Scientist: The target is a type II toxin-antitoxin system HicB family antitoxin from Ignavibacteriota, possibly a single domain: MEAHLEIRIPVVVFKDEDDDIWYAYSPVLEITGYGENEDEAKASFEIVLQETIEYMVTHDTLEAELRRLGWKKAKGRQTPPAMETLLKKDEGLRRMMATQHSLSYRPVPVIQ

The starting nanobody, numbered sequentially, is: EVQLVESGGGLVQAGGSLRLSCVASGITLSGFFMAWYRQPPGNERDWVATILNGVTRYADSVKGRFTVSRDNAKNTLYLQMNSLEPEDTATYYCWDKLRRIWGQGTLVTVSS

Here is the predicted structure of the unmutated complex.
Amino acid sequence: MEAHLEIRIPVVVFKDEDDDIWYAYSPVLEITGYGENEDEAKASFEIVLQETIEYMVTHDTLEAELRRLGWKKAKGRQTPPAMETLLKKDEGLRRMMATQHSLSYRPVPVIQ
Amino acid sequence: EVQLVESGGGLVQAGGSLRLSCVASGITLSGFFMAWYRQPPGNERDWVATILNGVTRYADSVKGRFTVSRDNAKNTLYLQMNSLEPEDTATYYCWDKLRRIWGQGTLVTVSS
């Protein structure tokens, strides 16, 4: 019997060649970080992620915001929408994923 | 057929305010990755602001005076310009960074 399942969210990291800025973006939370290089963008993302989650928990809006973002709740557990589902519905995301990027998954332990 | 149409430009006295609109037609925008640029008379097109899903970045010359926002229901990007200065005189363009299309521009003239 599994004791705990970790929730992971996708983070797309890419460089905007128009202004040489790096972005780190999670479509399941609509959270964005940026910086002058890949590491700075990821660090910025982590800060925004932490602040956004804390805000939603403190103001008791977490469940409503996740529902708006397409998360599903079953047996007290939140599940993000699959990237496949988001790509089907979001042309902007498809275009972003068609350019040079990297994709990683980040744990989010406060969303349980 | 995708088009961006800016509006809201005009003549205003220094210290005044204007709100520019950029309306997208022929597509449904989601995950806005958009920018505002401006071209002062006789000069090159300069970056003003960028927005990606709620994260905004501004050129130093406009920080604190200009605010980008969006209305997804209207497929519209806004640029609120306050405390206008004569140096803000330019044709203002919106730029869709993912589709790489420019609007036609709207002229802002700030008189001293």
């Amino acid at each position: 019997m599994e004791a705990h399942l970790e929730i992971r969210i996708p983070v797309v990291v890419f460089k905007d060649e128009d202004d040489d800025i790096w972005y780190a973006y999670s479509p399941v939370l609509e959270i964005t970080g940026y910086g002058e290089n890949e590491d700075e963008a990821k660090a910025s993302f982590e800060i925004v992620l932490q602040e956004t989650i804390e805000y939603m928990v403190t103001h008791d809006t977490l469940e409503a915001e996740l529902r708006r973002l397409g998360w599903k709740k079953a047996k007290g557990r939140q599940t993000p929408p699959a990237m496949e589902t988001l790509l089907k519905k979001d042309e902007g995301l498809r275009r972003m994923m068609a350019t040079q990027h990297s994709l990683s998954y980040r744990p989010v332990p406060v969303i349980q | 057929e995708v088009q961006l149409v800016e509006s809201g430009g005009g003549l205003v006295q220094a210290g005044g305010s204007l709100r520019l609109s950029c309306v997208a037609s022929g597509i449904t925008l989601s995950g806005f990755f958009m920018a505002w640029y401006r071209q002062p008379p006789g000069n090159e097109r300069d970056w003003v602001a960028t927005i990606l899903n709620g994260v905004t970045r501004y050129a130093d010359s406009v920080k604190g005076r200009f605010t980008v926002s969006r209305d997804n229901a209207k497929n519209t990007l806004y640029l609120q310009m306050n405390s206008l200065e004569p140096e803000d005189t330019a044709t203002y363009y919106c730029w869709d960074k993912l589709r790489r299309i420019w609007g036609q521009g709207t002229l802002v003239t700030v008189s001293s």

All structures and effects on binding here are computed predictions, not measurements.

What does R100S do in the binder's CDR3?

Colleague: It is predicted to be very damaging. R100 forms a salt bridge with the target's D18, and with serine there is no reliable docked structure. That suggests the aspartate needs a positive partner here.

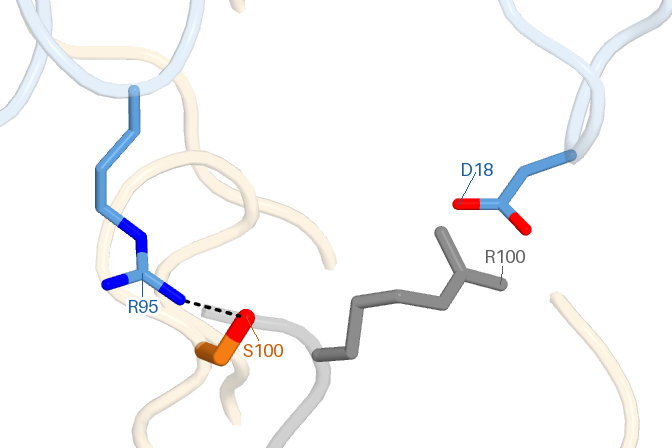
Binder swap R100S near target D18 and R95, with the old side chain gray, the new orange and the target's residues blue. Here and below, any dashes link polar atoms that lie close in one sampled model; a bond that most other predictions lack is treated as absent in the text.

Scientist: What about F33A in CDR1, with T50S and R57Q in CDR2?

Colleague: This mutant is predicted to be severely damaging, and its placement becomes uncertain. F33 originally rests against target F14, D16 and Y23, while T50 only grazes D19 and Y23. R57 pairs with target D19, hydrogen-bonds to Y23 and lies against I21, Y23 and Y34. A ring and a charge disappear together, so neither can be singled out.

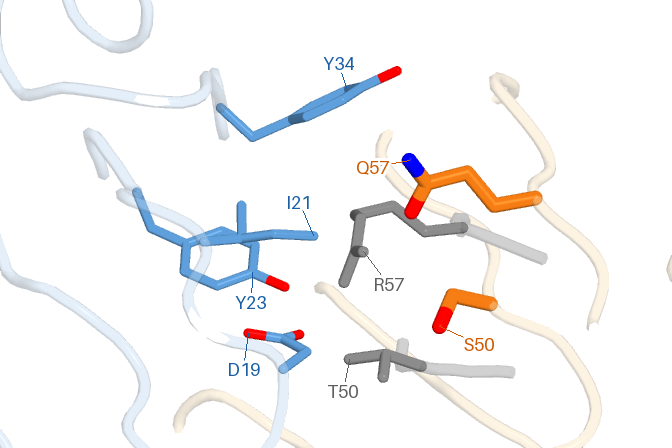
R57Q and T50S beside target D19, I21, Y23 and Y34.

Scientist: And R57Q alongside L52V and K97S?

Colleague: Again the prediction is very damaging, with no trustworthy arrangement. In the starting design, L52 in CDR2 touches target Y23 and T32 and makes a backbone hydrogen bond to T32. K97 in CDR3 bridges target D16 and D18. Removing two positive charges facing these aspartates is a plausible cause.

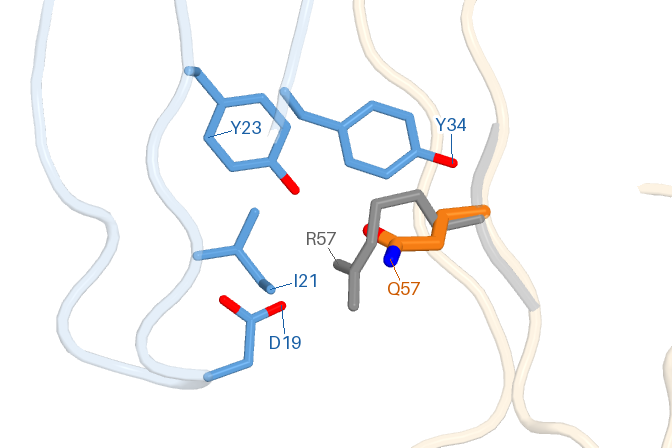
R57Q, overlaid on the earlier complex, near target D19, I21, Y23 and Y34.

Scientist: How does S30R, L52K and R57Y fare?

Colleague: That combination is predicted to be highly damaging, and the binder finds no convincing position. S30 in CDR1 merely brushes target D90, E91 and G92. Lysine brings a charge to leucine's place by target Y23, and tyrosine cannot form a salt bridge with D19. Either could matter.

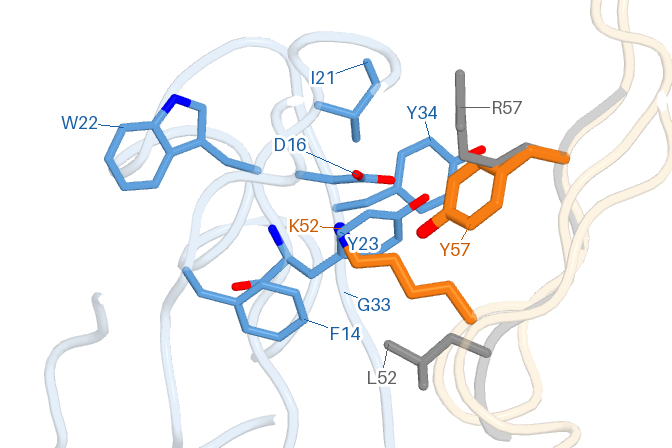
L52K and R57Y, overlaid on the earlier complex, near target F14, I21, Y23 and Y34.

Scientist: Suppose the only swap is F33I.

Colleague: It is predicted to be very damaging. Isoleucine touches target Y23 and T32 instead of F14, D16 and Y23, and the binder shifts. Its framework residues Y37 and W47 reach target D18, but L52 and N53 lose their hydrogen bonds to target T32 and Y25. Hydrophobicity alone seems insufficient without the flat ring.

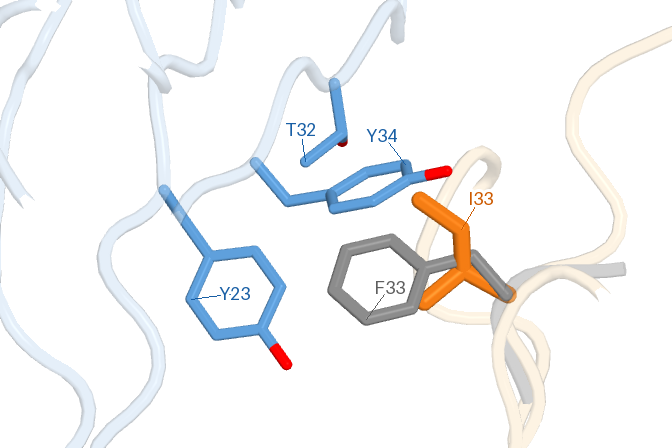
F33I near target Y23, T32 and Y34, with the old binder overlaid on the new complex.

Scientist: What of W95F, K97H and R100K, all in CDR3?

Colleague: Together they are predicted to be severely damaging, leaving the docking unresolved. All three original residues engage target D18, W95 through a hydrogen bond. Phenylalanine lacks that donor and histidine is mostly neutral, so the aspartate probably loses support even though lysine keeps a charge.

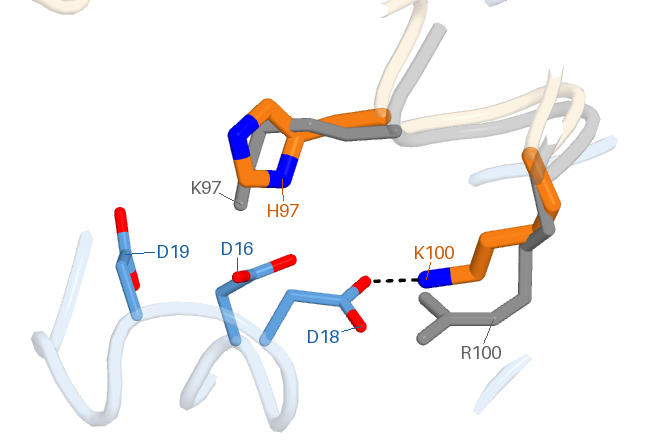
K97H and R100K near target D16, D18 and D19.

Scientist: What happens with R57A alone?

Colleague: The swap is predicted to be damaging, though less so than the earlier mutants. Alanine still touches target Y34 but gives up D19, I21 and Y23. Binder W47 now meets target D19, and L52 meets Y25. Arginine's length and charge appear useful, although the complex still forms in the prediction without them.

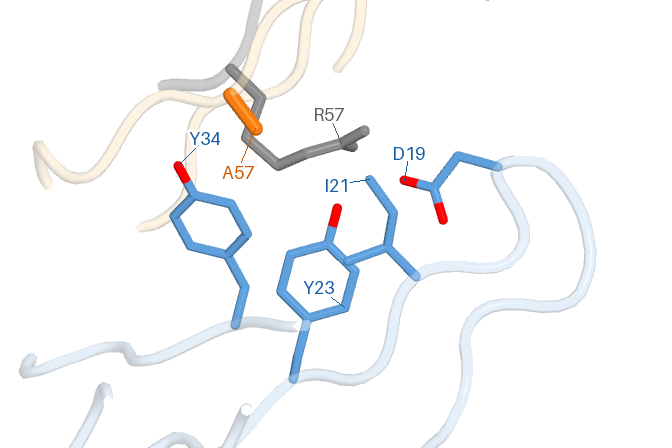
R57A beside target D19, I21, Y23 and Y34.

Scientist: And F33H?

Colleague: Histidine is predicted to be very damaging, with no dependable binding geometry. It is aromatic, but smaller and more polar than phenylalanine. Taken with isoleucine, this suggests target F14 and Y23 favor a large, nonpolar ring.

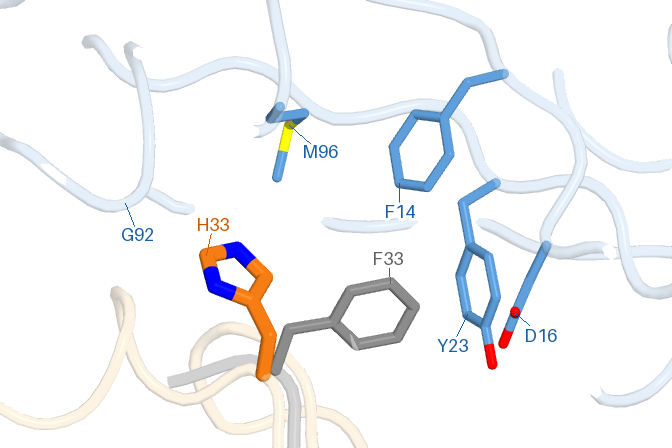
F33H, overlaid on the earlier complex, near target F14, D16 and Y23.

Scientist: What does T50L do?

Colleague: It is predicted to be strongly damaging. Leucine presses against target D19, which threonine only grazes, while binder L52, N53 and R57 lose their hydrogen bonds to target T32, Y25 and Y23. The extra bulk may push CDR2 out of place.

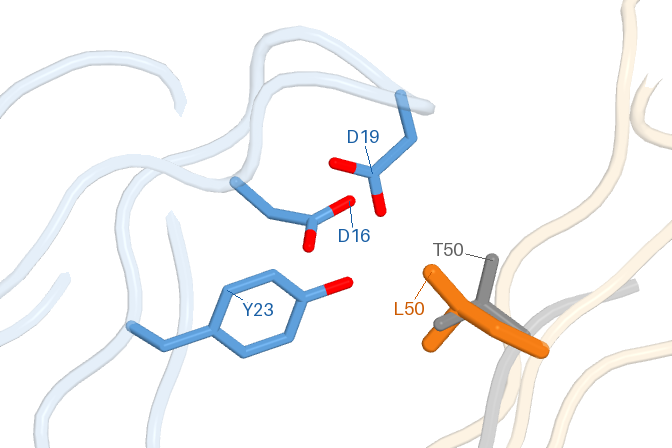
T50L near target D16, D19 and Y23.

Scientist: How about V55T, also in CDR2?

Colleague: This one is predicted to be advantageous and becomes the running best. Threonine has nearly valine's shape and sits against the same target residues, T32 and Y34, while L52 loses its backbone hydrogen bond to T32. The contacts don't explain the gain.

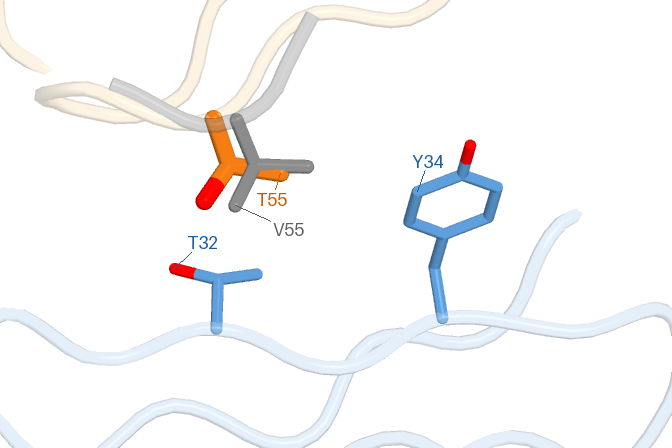
V55T beside target T32 and Y34.

Scientist: On that background, what about L29D, S30L and M34A in CDR1, plus N53R?

Colleague: The set is predicted to be advantageous, so all four carry forward. Asparagine 53 hydrogen-bonds to target Y25 and lies against it. Arginine stays against that ring and adds salt bridges to target E30 and D90. Unlike leucine, D29 reaches target E91 and G92, despite sharing E91's charge. Binder positions 30 and 34 make no lasting contact, while L52 gains target F14. The new charge pairing is a likely contributor, but no mutant isolates it.

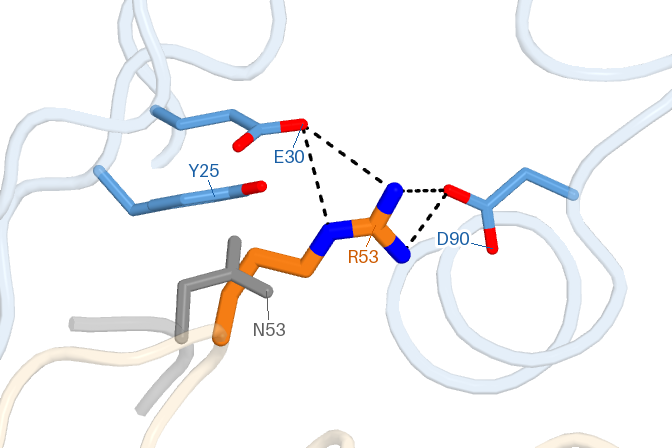
N53R near target Y25, E30 and D90.

Scientist: Next, L52Y, K97I and R99K?

Colleague: Compared with the running best, they are predicted to be very damaging, and no clear complex emerges. Tyrosine may crowd L52's spot against target F14 and Y23, and isoleucine cannot pair with D16 or D18. R99 in CDR3 normally bridges target E91 and lies against R95, but lysine's part can't be separated here.

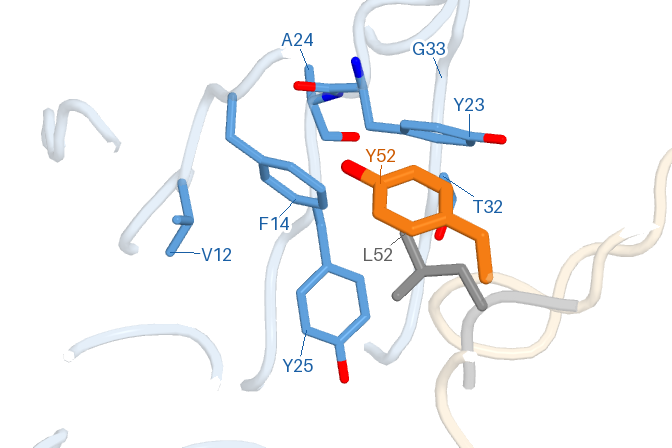
L52Y, overlaid on the earlier complex, near target F14, Y23, Y25 and T32.

Scientist: What about T28E in CDR1?

Colleague: It is predicted to be tolerated, with essentially no change, so the running best stays. Threonine's hydrogen bond to target E91 goes, and glutamate makes no persistent contact. Binder D29 gains a hydrogen bond to the backbone of target G92, which may compensate.

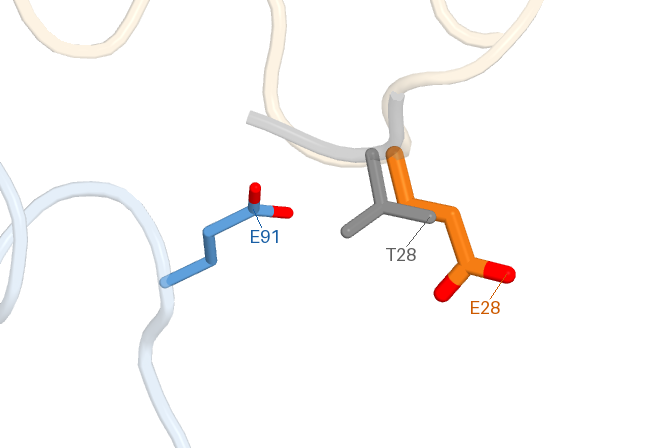
T28E near target E91.

Scientist: And T50Y?

Colleague: Tyrosine is predicted to be highly damaging. It settles against target Y23, while binder L52 trades F14 and Y23 for Y25, and F33 loses target D16. As with leucine, a larger residue here seems to displace its neighbors.

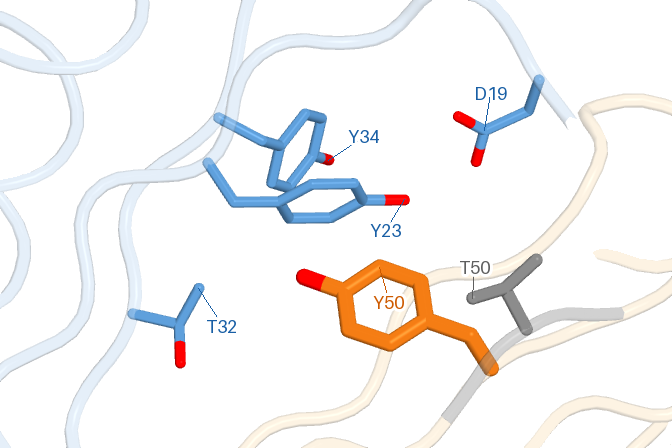
T50Y near target D19, Y23, T32 and Y34.

Scientist: What does L98S do in CDR3?

Colleague: Serine is predicted to be tolerated, about level with the running best, and is not carried forward. Leucine lies along the target's helix at G92, R95 and M96, whereas serine keeps only R95. Binder D29 again gains the hydrogen bond to G92. This hydrophobic contact appears dispensable.

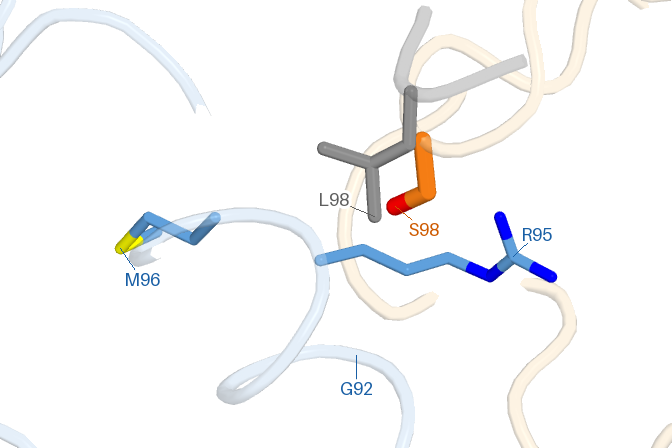
L98S beside target G92, R95 and M96.

Scientist: How about D29Y, L30I, R53G and R100K?

Colleague: The mutant is predicted to be damaging. Glycine loses R53's salt bridges to target E30 and D90 and hardly reaches Y25. Y29 touches target E91 without the charge repulsion, I30 stays clear of the target, and K100 keeps the bridge to D18. Losing R53 is the likeliest cause, though the swaps come together.

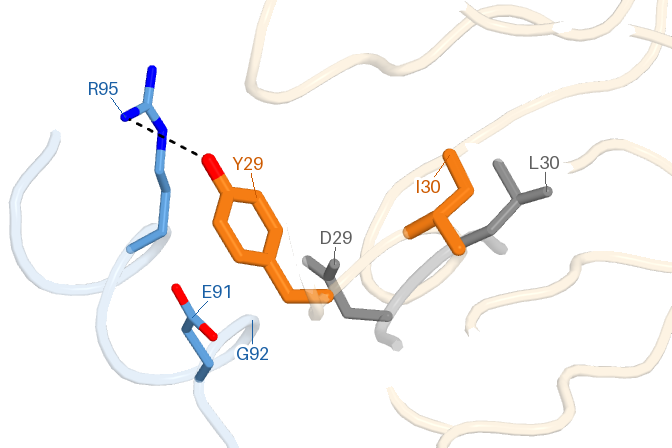
D29Y and L30I near target E91, G92 and R95.

Scientist: And T28E with G31S and R99K?

Colleague: These are predicted to be advantageous, and all three join the running best. E28 replaces a hydrogen bond to target E91 with a nearby like charge, and position 31 in CDR1 makes no lasting contact either way. K99 stays against target R95 but loses the bridge to E91. Binder D29 no longer sits near E91's charge or touches G92, L52 gains target Y25, and F33 loses D16. These contacts don't readily explain the improvement. T28E alone changes little, so G31S, R99K or the combination presumably matters.

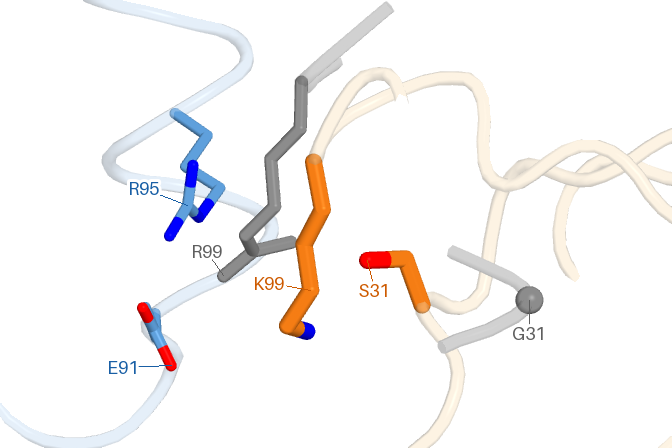
R99K and G31S near target E91 and R95.

Scientist: Which design is best overall?

Colleague: That last mutant, predicted to be far better than the start. It carries T28E, L29D, S30L, G31S, M34A, N53R, V55T and R99K: EVQLVESGGGLVQAGGSLRLSCVASGIEDLSFFAAWYRQPPGNERDWVATILRGTTRYADSVKGRFTVSRDNAKNTLYLQMNSLEPEDTATYYCWDKLKRIWGQGTLVTVSS

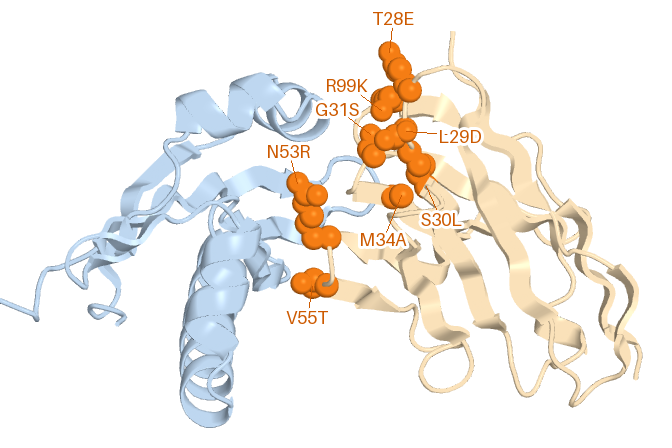
The whole final complex, with the target pale blue, the binder pale orange and side chains that differ from the start as orange spheres.

Scientist: So what does this target want from a binder?

Colleague: The predictions favor positive and hydrogen-bonding partners for its aspartates: binder K97 for D16 and D18, R100 and W95 for D18, and R57 for D19. Single swaps support R57 and R100, while the evidence for K97 and W95 comes from combinations.

The target's aromatic strand surface favors phenylalanine at binder position 33, against F14 and Y23, with L52 alongside and T55 against T32 and Y34. R53 appears well suited to Y25, E30 and D90. In the final complex, binder F32 also rests on target Y25, G92, L93 and M96, though no swap tests it. The contacts of binder positions 28 and 98 with the target's helix look more forgiving.

The predictions argue against bulk at binder position 50, a smaller or non-aromatic residue at 33, and removing the positive charges that face the target's aspartates.